# Mutating a minibinder against a clostridial GNAT domain

The site on this target, an acetyltransferase (GNAT) domain-containing protein from Clostridia, posed a mixed chemical problem. A binder had to satisfy the backbone hydrogen-bonding groups of an exposed strand while also covering a neighbouring helix, where nonpolar side chains lay among polar and charged ones. All structures and binding outcomes described here were computed, not measured.

Target sequence: MKIIEKKISVKEYNELTQQVGWGQREESIVDEALDNTFYSVCAYENNQLVGYGRLIGDRTIFLYVQDIMVIPSCQYKGVGTQIMNAIICKILSVKQKSPTLRVYLGASKDREGFYKRFGFTTRLQAGLGAGMIFLKNHEINECLLILRDGPDYQNSLINERMLWV

Starting binder, 80 residues: MQTERELDDNNILTVRLYDVTDKGKTLLSEEPFDQNTEEGRLQQMAYIIAVQAGELMPGYNVTGEVVDGEIVITKVPKKQ

This is the structural model for those sequences.
Amino acid sequence: MKIIEKKISVKEYNELTQQVGWGQREESIVDEALDNTFYSVCAYENNQLVGYGRLIGDRTIFLYVQDIMVIPSCQYKGVGTQIMNAIICKILSVKQKSPTLRVYLGASKDREGFYKRFGFTTRLQAGLGAGMIFLKNHEINECLLILRDGPDYQNSLINERMLWV
Amino acid sequence: MQTERELDDNNILTVRLYDVTDKGKTLLSEEPFDQNTEEGRLQQMAYIIAVQAGELMPGYNVTGEVVDGEIVITKVPKKQ
Repeated sequence: MKIIEKKISVKEYNELTQQVGWGQREESIVDEALDNTFYSVCAYENNQLVGYGRLIGDRTIFLYVQDIMVIPSCQYKGVGTQIMNAIICKILSVKQKSPTLRVYLGASKDREGFYKRFGFTTRLQAGLGAGMIFLKNHEINECLLILRDGPDYQNSLINERMLWV
Repeated sequence: MQTERELDDNNILTVRLYDVTDKGKTLLSEEPFDQNTEEGRLQQMAYIIAVQAGELMPGYNVTGEVVDGEIVITKVPKKQ
């Protein structure tokens, strides 16, 4: 098994996301995402691409661990551990120059135990508020309706609470 | 500069450091680290962190130590 610091191709990225059950994205969208990647590694077994992982963010204050992928046939063979070791070493190298760096991830369901081995903890266990996710099919139209009513809408304490979240 | 990592069947991680230019890729160093031991894992992390931070110098090795839950990296001269 080899772990190589390199940019993945659009085709390789979509092939990996398909194999791990995430589907594929339009190539121009993937290309832009990969162009905005701070750090990434590709994992190989017998010269075949079997895994990937990346860091995105501003490089000094905020980084996000994203797209930790291992193809199903290579799972539980230490590939994910080696990808994460590369990611953690990069994080720690950045923290030497930027000690206030914050590093986040969103673990897939039931994968929190894997990431805890590398020093991650949930925000709730750290005594912080939960992570938040923006969903397409959530109440976006309600938010737009509230903004349309304007600042003189005085009969809605609920609207004031939404503005201050 | 580019790093490569190769894990063998004995759980020995070889870290290769390359200089990458328009003319090609040149091997600068190759260091083995035993992943079966806490010491081997620690020294591997110290080595790679130092390389990626731009703190590995010719004629020097690094050593890692855990102090209060943090990896502290020290530069040591290579033996003559």

In the starting model, the binder's first strand (Q2 to L7) paired with target residues M1 to E5. The binder's first helix, from Q44 to A53, lay against the target helix around C89. Each mutant was made from the running best and compared with it. Mutations always refer to the binder.

## I48V

The I48V mutant was predicted to bind more tightly and became the running best. Both side chains rested on target C89 from the binder helix, but valine is one carbon smaller and may have let the surfaces sit closer. Binder T3 also gained a backbone hydrogen bond with target E5, while binder L7 lost its packing against target M1.

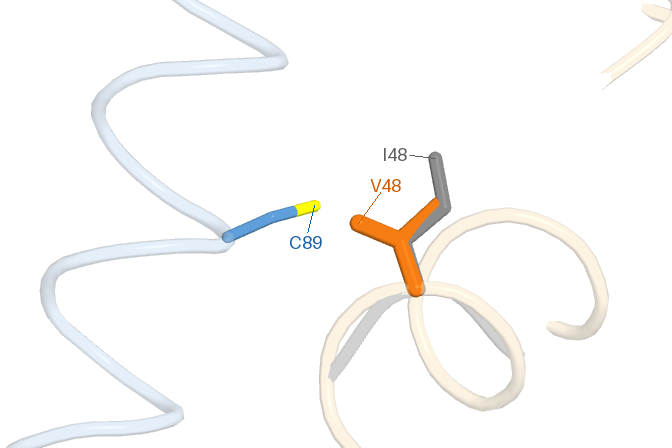
I48V beside target C89, with the old side chain in gray, the new one in orange and target residues in blue. Each close-up shows one of several predicted models, with close polar atoms joined by dashes; the description keeps to bonds found in a majority of the models.

## I49E

I49E scored far below the running best and was discarded. The helix isoleucine had covered target C89, L92, S93 and Q96, whereas the mutant could not be placed on the target with confidence. Burying a carboxylate against this partly nonpolar patch was probably too costly.

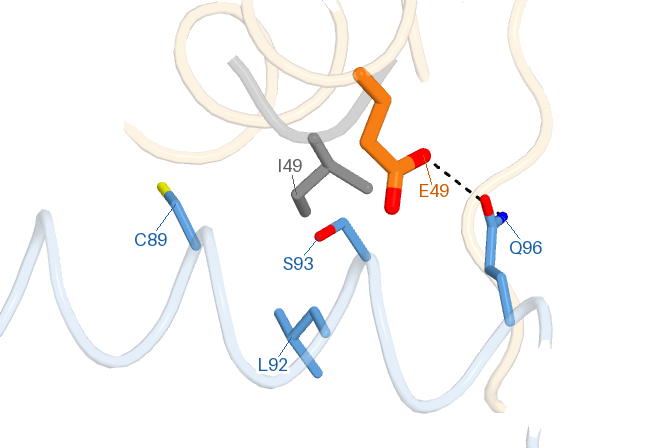
I49E with target C89, L92, S93 and Q96.

## E4D+L7M

Weaker binding was predicted for E4D+L7M, and the pair was dropped. On the binder strand, D4 touched target I4 as the glutamate had. M7 retained the backbone bond to target M1 and the contact with Q82, and added packing against M1. Binder T3 stopped packing against target E5, but the decline could not be assigned to either mutation.

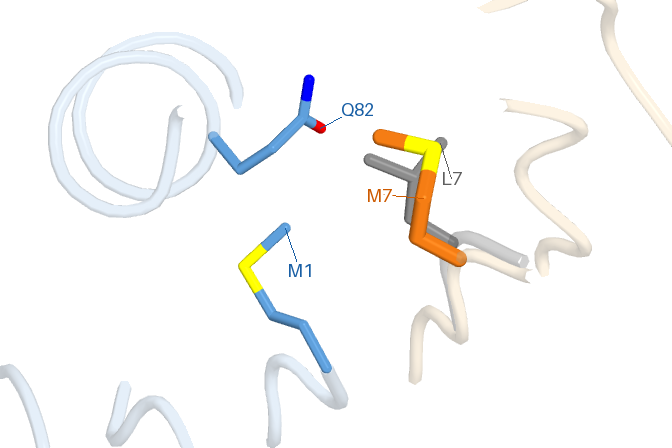
L7M with target M1 and Q82.

## Q2R+T3I

Q2R+T3I scored above the running best and replaced it. Both strand residues gave up a hydrogen bond to target E5 but still packed against it, and binder I3 preserved the backbone pairing. Isoleucine favors strand conformations and arginine could complement a nearby acid, although no salt bridge appeared. Either mutation might have supplied the gain.

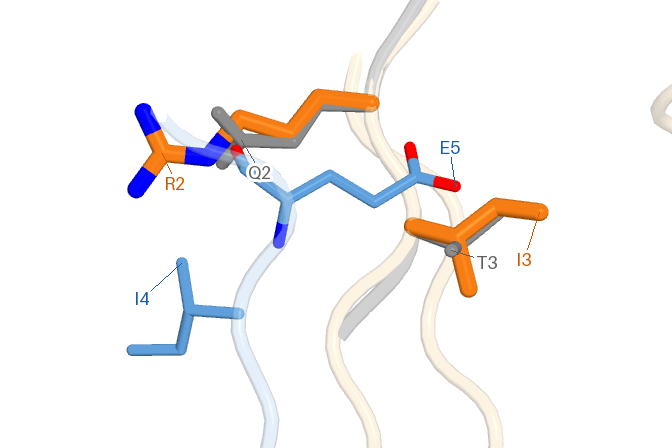
Q2R+T3I with target I4 and E5.

## M45V

With M45V, predicted binding was much weaker, so methionine stayed. Valine still touched target C89, but binder I49, one helical turn away, no longer did. The short, branched side chain probably filled this space less well than the long, flexible one.

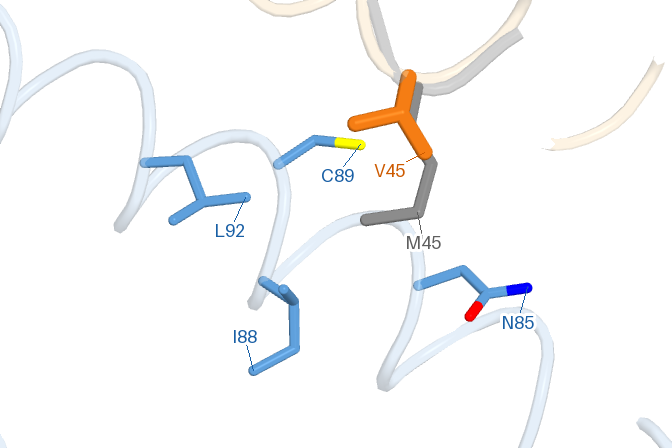
M45V with target N85, I88, C89 and L92.

## Q52K

The Q52K mutant scored below the running best and was not kept. From the binder helix, glutamine had packed against target K90 and hydrogen-bonded to E5, Y39 and the K90 backbone. Lysine traded this network for a salt bridge with target E5 and packing on S93, bringing its positive charge close to K90. Binder Q44 also lost its bond to target N85. New contacts from binder L7, A53 and L56 evidently did not compensate.

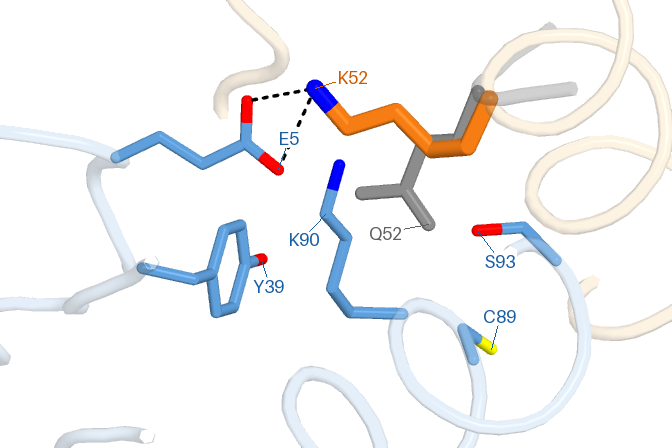
Q52K with target E5, Y39, K90 and S93.

## Q52D

Q52D was predicted to bind more weakly and was set aside. Aspartate formed a salt bridge with target K90 and a hydrogen bond with S93, but lay near the like charge of E5. Binder I49 also slipped off target C89. With opposite charges flanking this position, either sign apparently met repulsion as well as attraction.

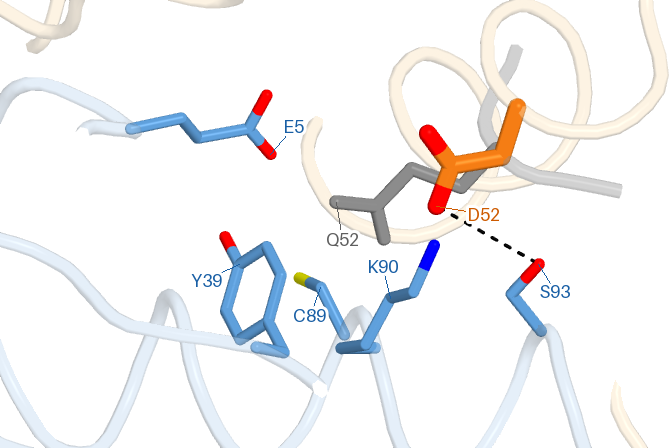
Q52D with target E5, Y39, K90 and S93.

## E6Q+I73E

The combination E6Q+I73E scored below the running best, and neither change was retained. Binder Q6 lay against target K2 as before. On the binder's fifth strand, E73 hydrogen-bonded to target Q96, which the isoleucine had only grazed, and binder L7 regained contact with target M1. These contacts did not explain the decline.

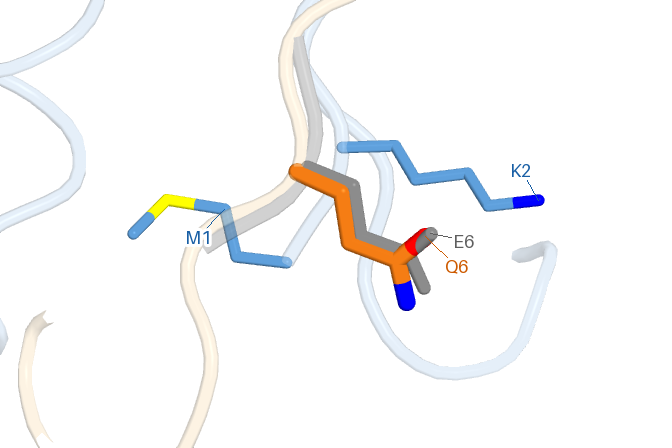
E6Q with target M1 and K2.

## Q52I

Predicted binding was far weaker for Q52I, which was rejected. No reliable binding arrangement emerged. An isoleucine side chain cannot hydrogen-bond, so it would presumably have left the polar groups of target E5, Y39 and K90 without their partner.

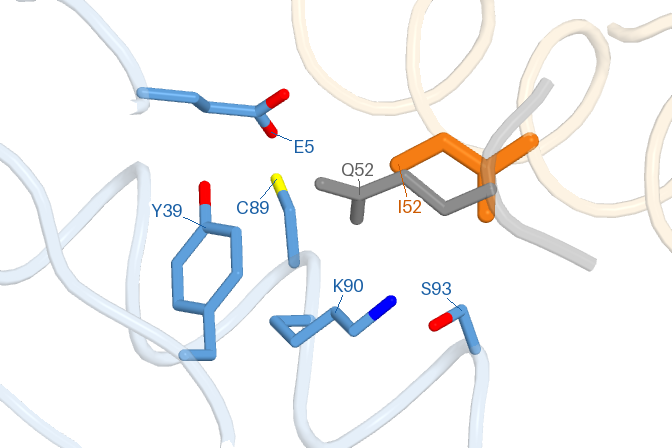
Q52I laid onto the earlier design's pose, with target E5, Y39, K90 and S93.

## R5W

R5W was predicted to bind more tightly and was carried forward. This strand position reached both the target strand and the target helix. Tryptophan kept the backbone pairing with target I3 and the packing against I3 and A86. It lost arginine's hydrogen bond to target N85 but added contact with E5. The broad ring probably covered this largely nonpolar junction better.

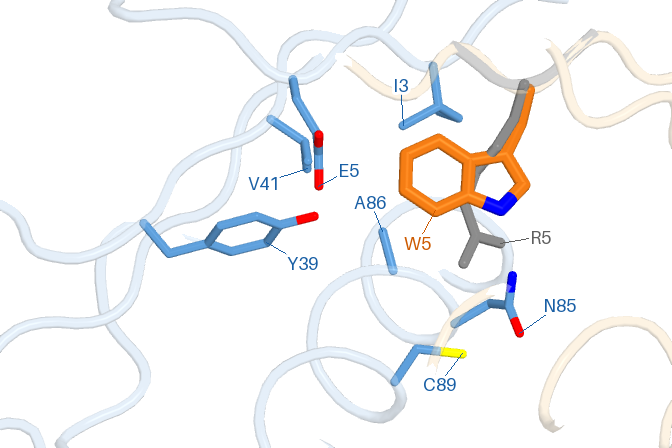
R5W with target I3, E5, N85 and A86.

## E4L+E55L

E4L+E55L scored below the running best and was dropped. Binder L4 rested on target I4, and L55 on the binder helix only brushed target Q96, both much like the glutamates they replaced. Binder A53 gained contact with target Q96. The leucines found no new partners, but the contacts gave no clear reason for the loss.

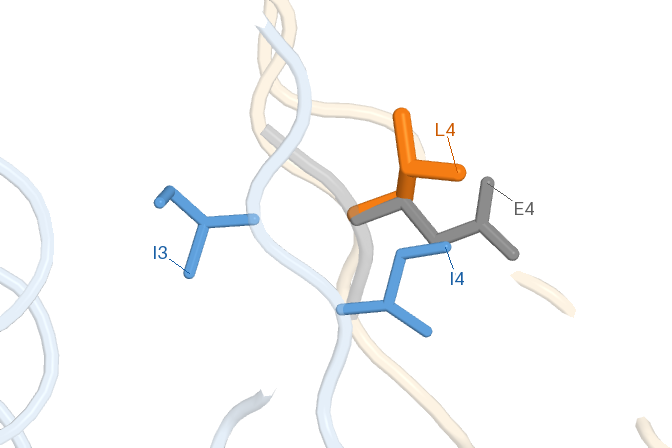
E4L with target I3 and I4.

## Q44Y

A large loss of predicted binding followed Q44Y, so glutamine remained. Its amide had hydrogen-bonded from the binder helix to target N85, whereas tyrosine only packed against N85 and C89. The ring may have crowded the two helices while removing a well-matched polar pairing.

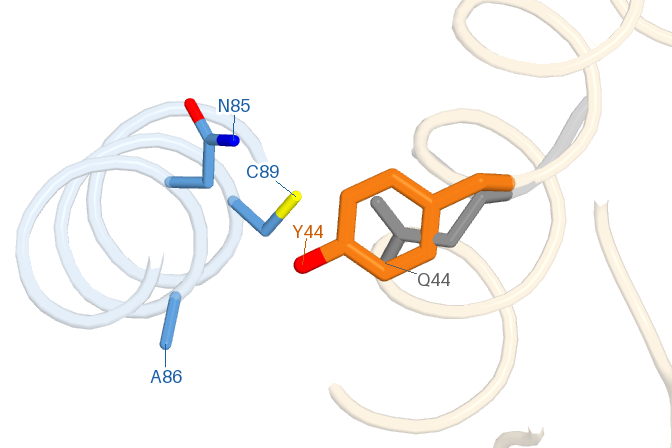
Q44Y with target N85, A86 and C89.

## E6F

The E6F mutant was predicted to bind more weakly and was not adopted. Phenylalanine lay against target K2 just as glutamate had, and binder E4 gained a salt bridge to that lysine. Nothing in these contacts accounted for the result.

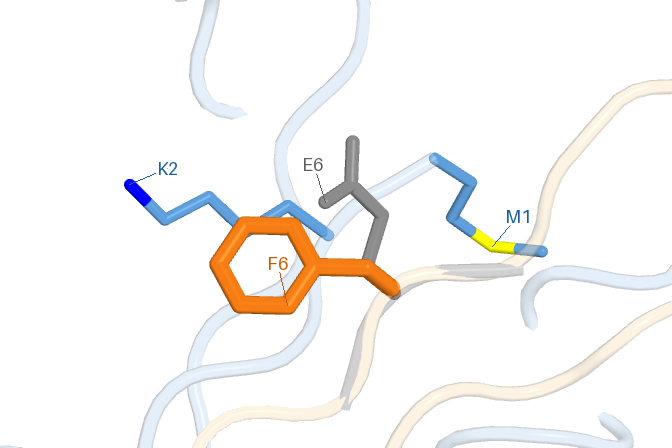
E6F with target M1 and K2.

## Q52I

Tested in the design that now carried W5, Q52I scored far below the running best and was again discarded. The complex once more could not be modelled with confidence, consistent with a need for glutamine's hydrogen bonds in both backgrounds.

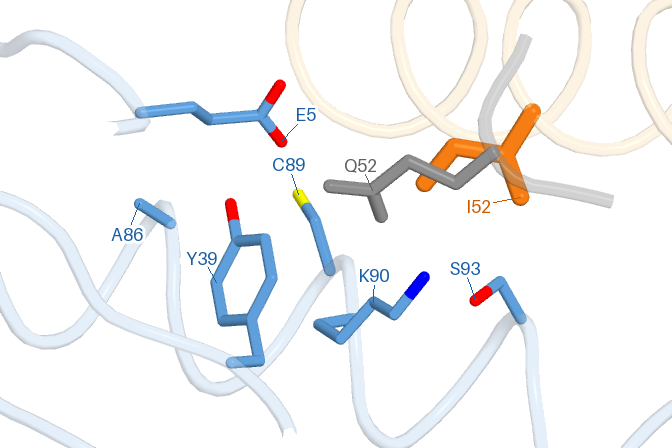
Q52I laid onto the earlier design's pose, with target E5, Y39, A86 and K90.

## V48I

The reversion V48I was predicted to bind much more weakly, and valine was retained. Both residues touched target C89, so the contacts alone did not distinguish them. Together with the earlier forward mutation, however, this suggested that there was little room for an extra carbon.

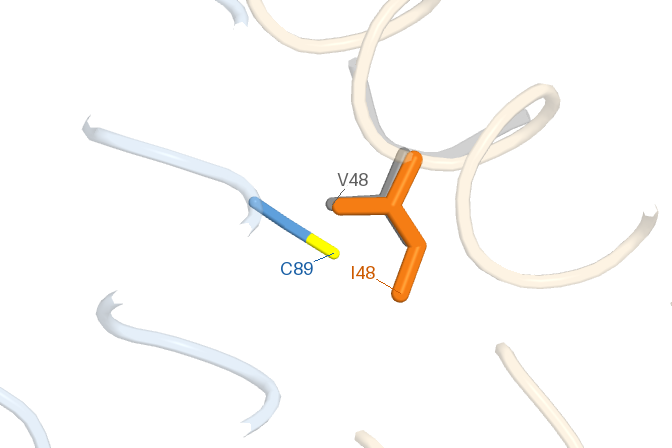
V48I with target C89.

## R2Q+Q52E

R2Q+Q52E scored below the running best and was not kept. Binder Q2 recovered its hydrogen bond to the backbone of target E5. Binder E52 formed a salt bridge with target K90, but lost glutamine's hydrogen bonds and sat near the like charge of E5. This resembled the aspartate mutant, although the two mutations' effects were not separated.

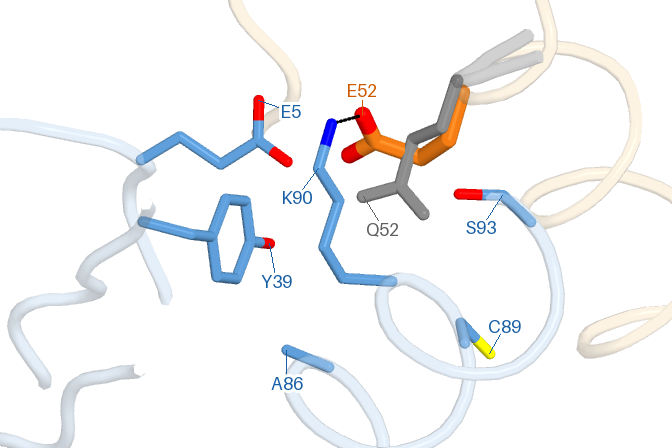
Q52E with target E5, Y39, K90 and S93.

## E6Y+E55S

Tighter binding was predicted for E6Y+E55S, which became the running best. Binder Y6 stayed against target K2, while S55 made no persistent contact. Along the binder helix, A53 gained packing on target S93 and Q96, and L56 on S93, although binder L7 lost contact with target Q82. The helix may have settled closer, but neither mutation could be credited alone, particularly as phenylalanine at position 6 had scored lower.

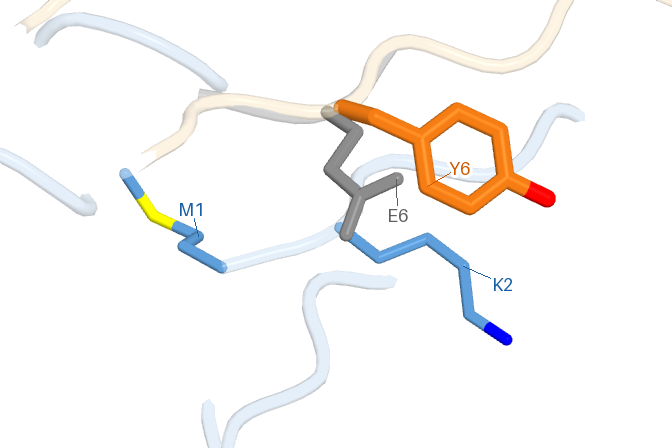
E6Y with target M1 and K2.

## The best design

The best design carried Q2R+T3I+R5W+E6Y+I48V+E55S. It scored far above the starting binder, and its interface was modelled with confidence.

Final sequence: MRIEWYLDDNNILTVRLYDVTDKGKTLLSEEPFDQNTEEGRLQQMAYVIAVQAGSLMPGYNVTGEVVDGEIVITKVPKKQ

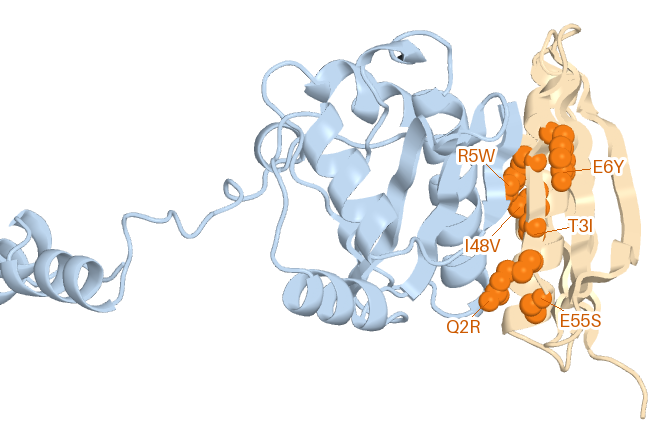
The whole final complex, with the target in pale blue, the binder in pale orange and side chains that differ from the start as orange spheres.

## What the target wants from a binder

The predictions favored a strand whose backbone at binder positions 3, 5 and 7 paired with target E5, I3 and M1, with a large aromatic residue at position 5 covering target I3 and A86. Binder R2 with I3, and Y6 with S55, were supported only as pairs.

On the binder helix, they favored nonpolar side chains of particular sizes around target C89: a long methionine at 45, a compact valine at 48 and an isoleucine at 49. Neutral glutamines suited the flanking positions, with 44 bonding to target N85 and 52 bridging target E5 and the K90 backbone.

The changes to avoid, according to the predictions, were an aromatic ring at 44, a short branched residue at 45, extra bulk at 48, an acid at 49, and a charged or purely nonpolar side chain at 52.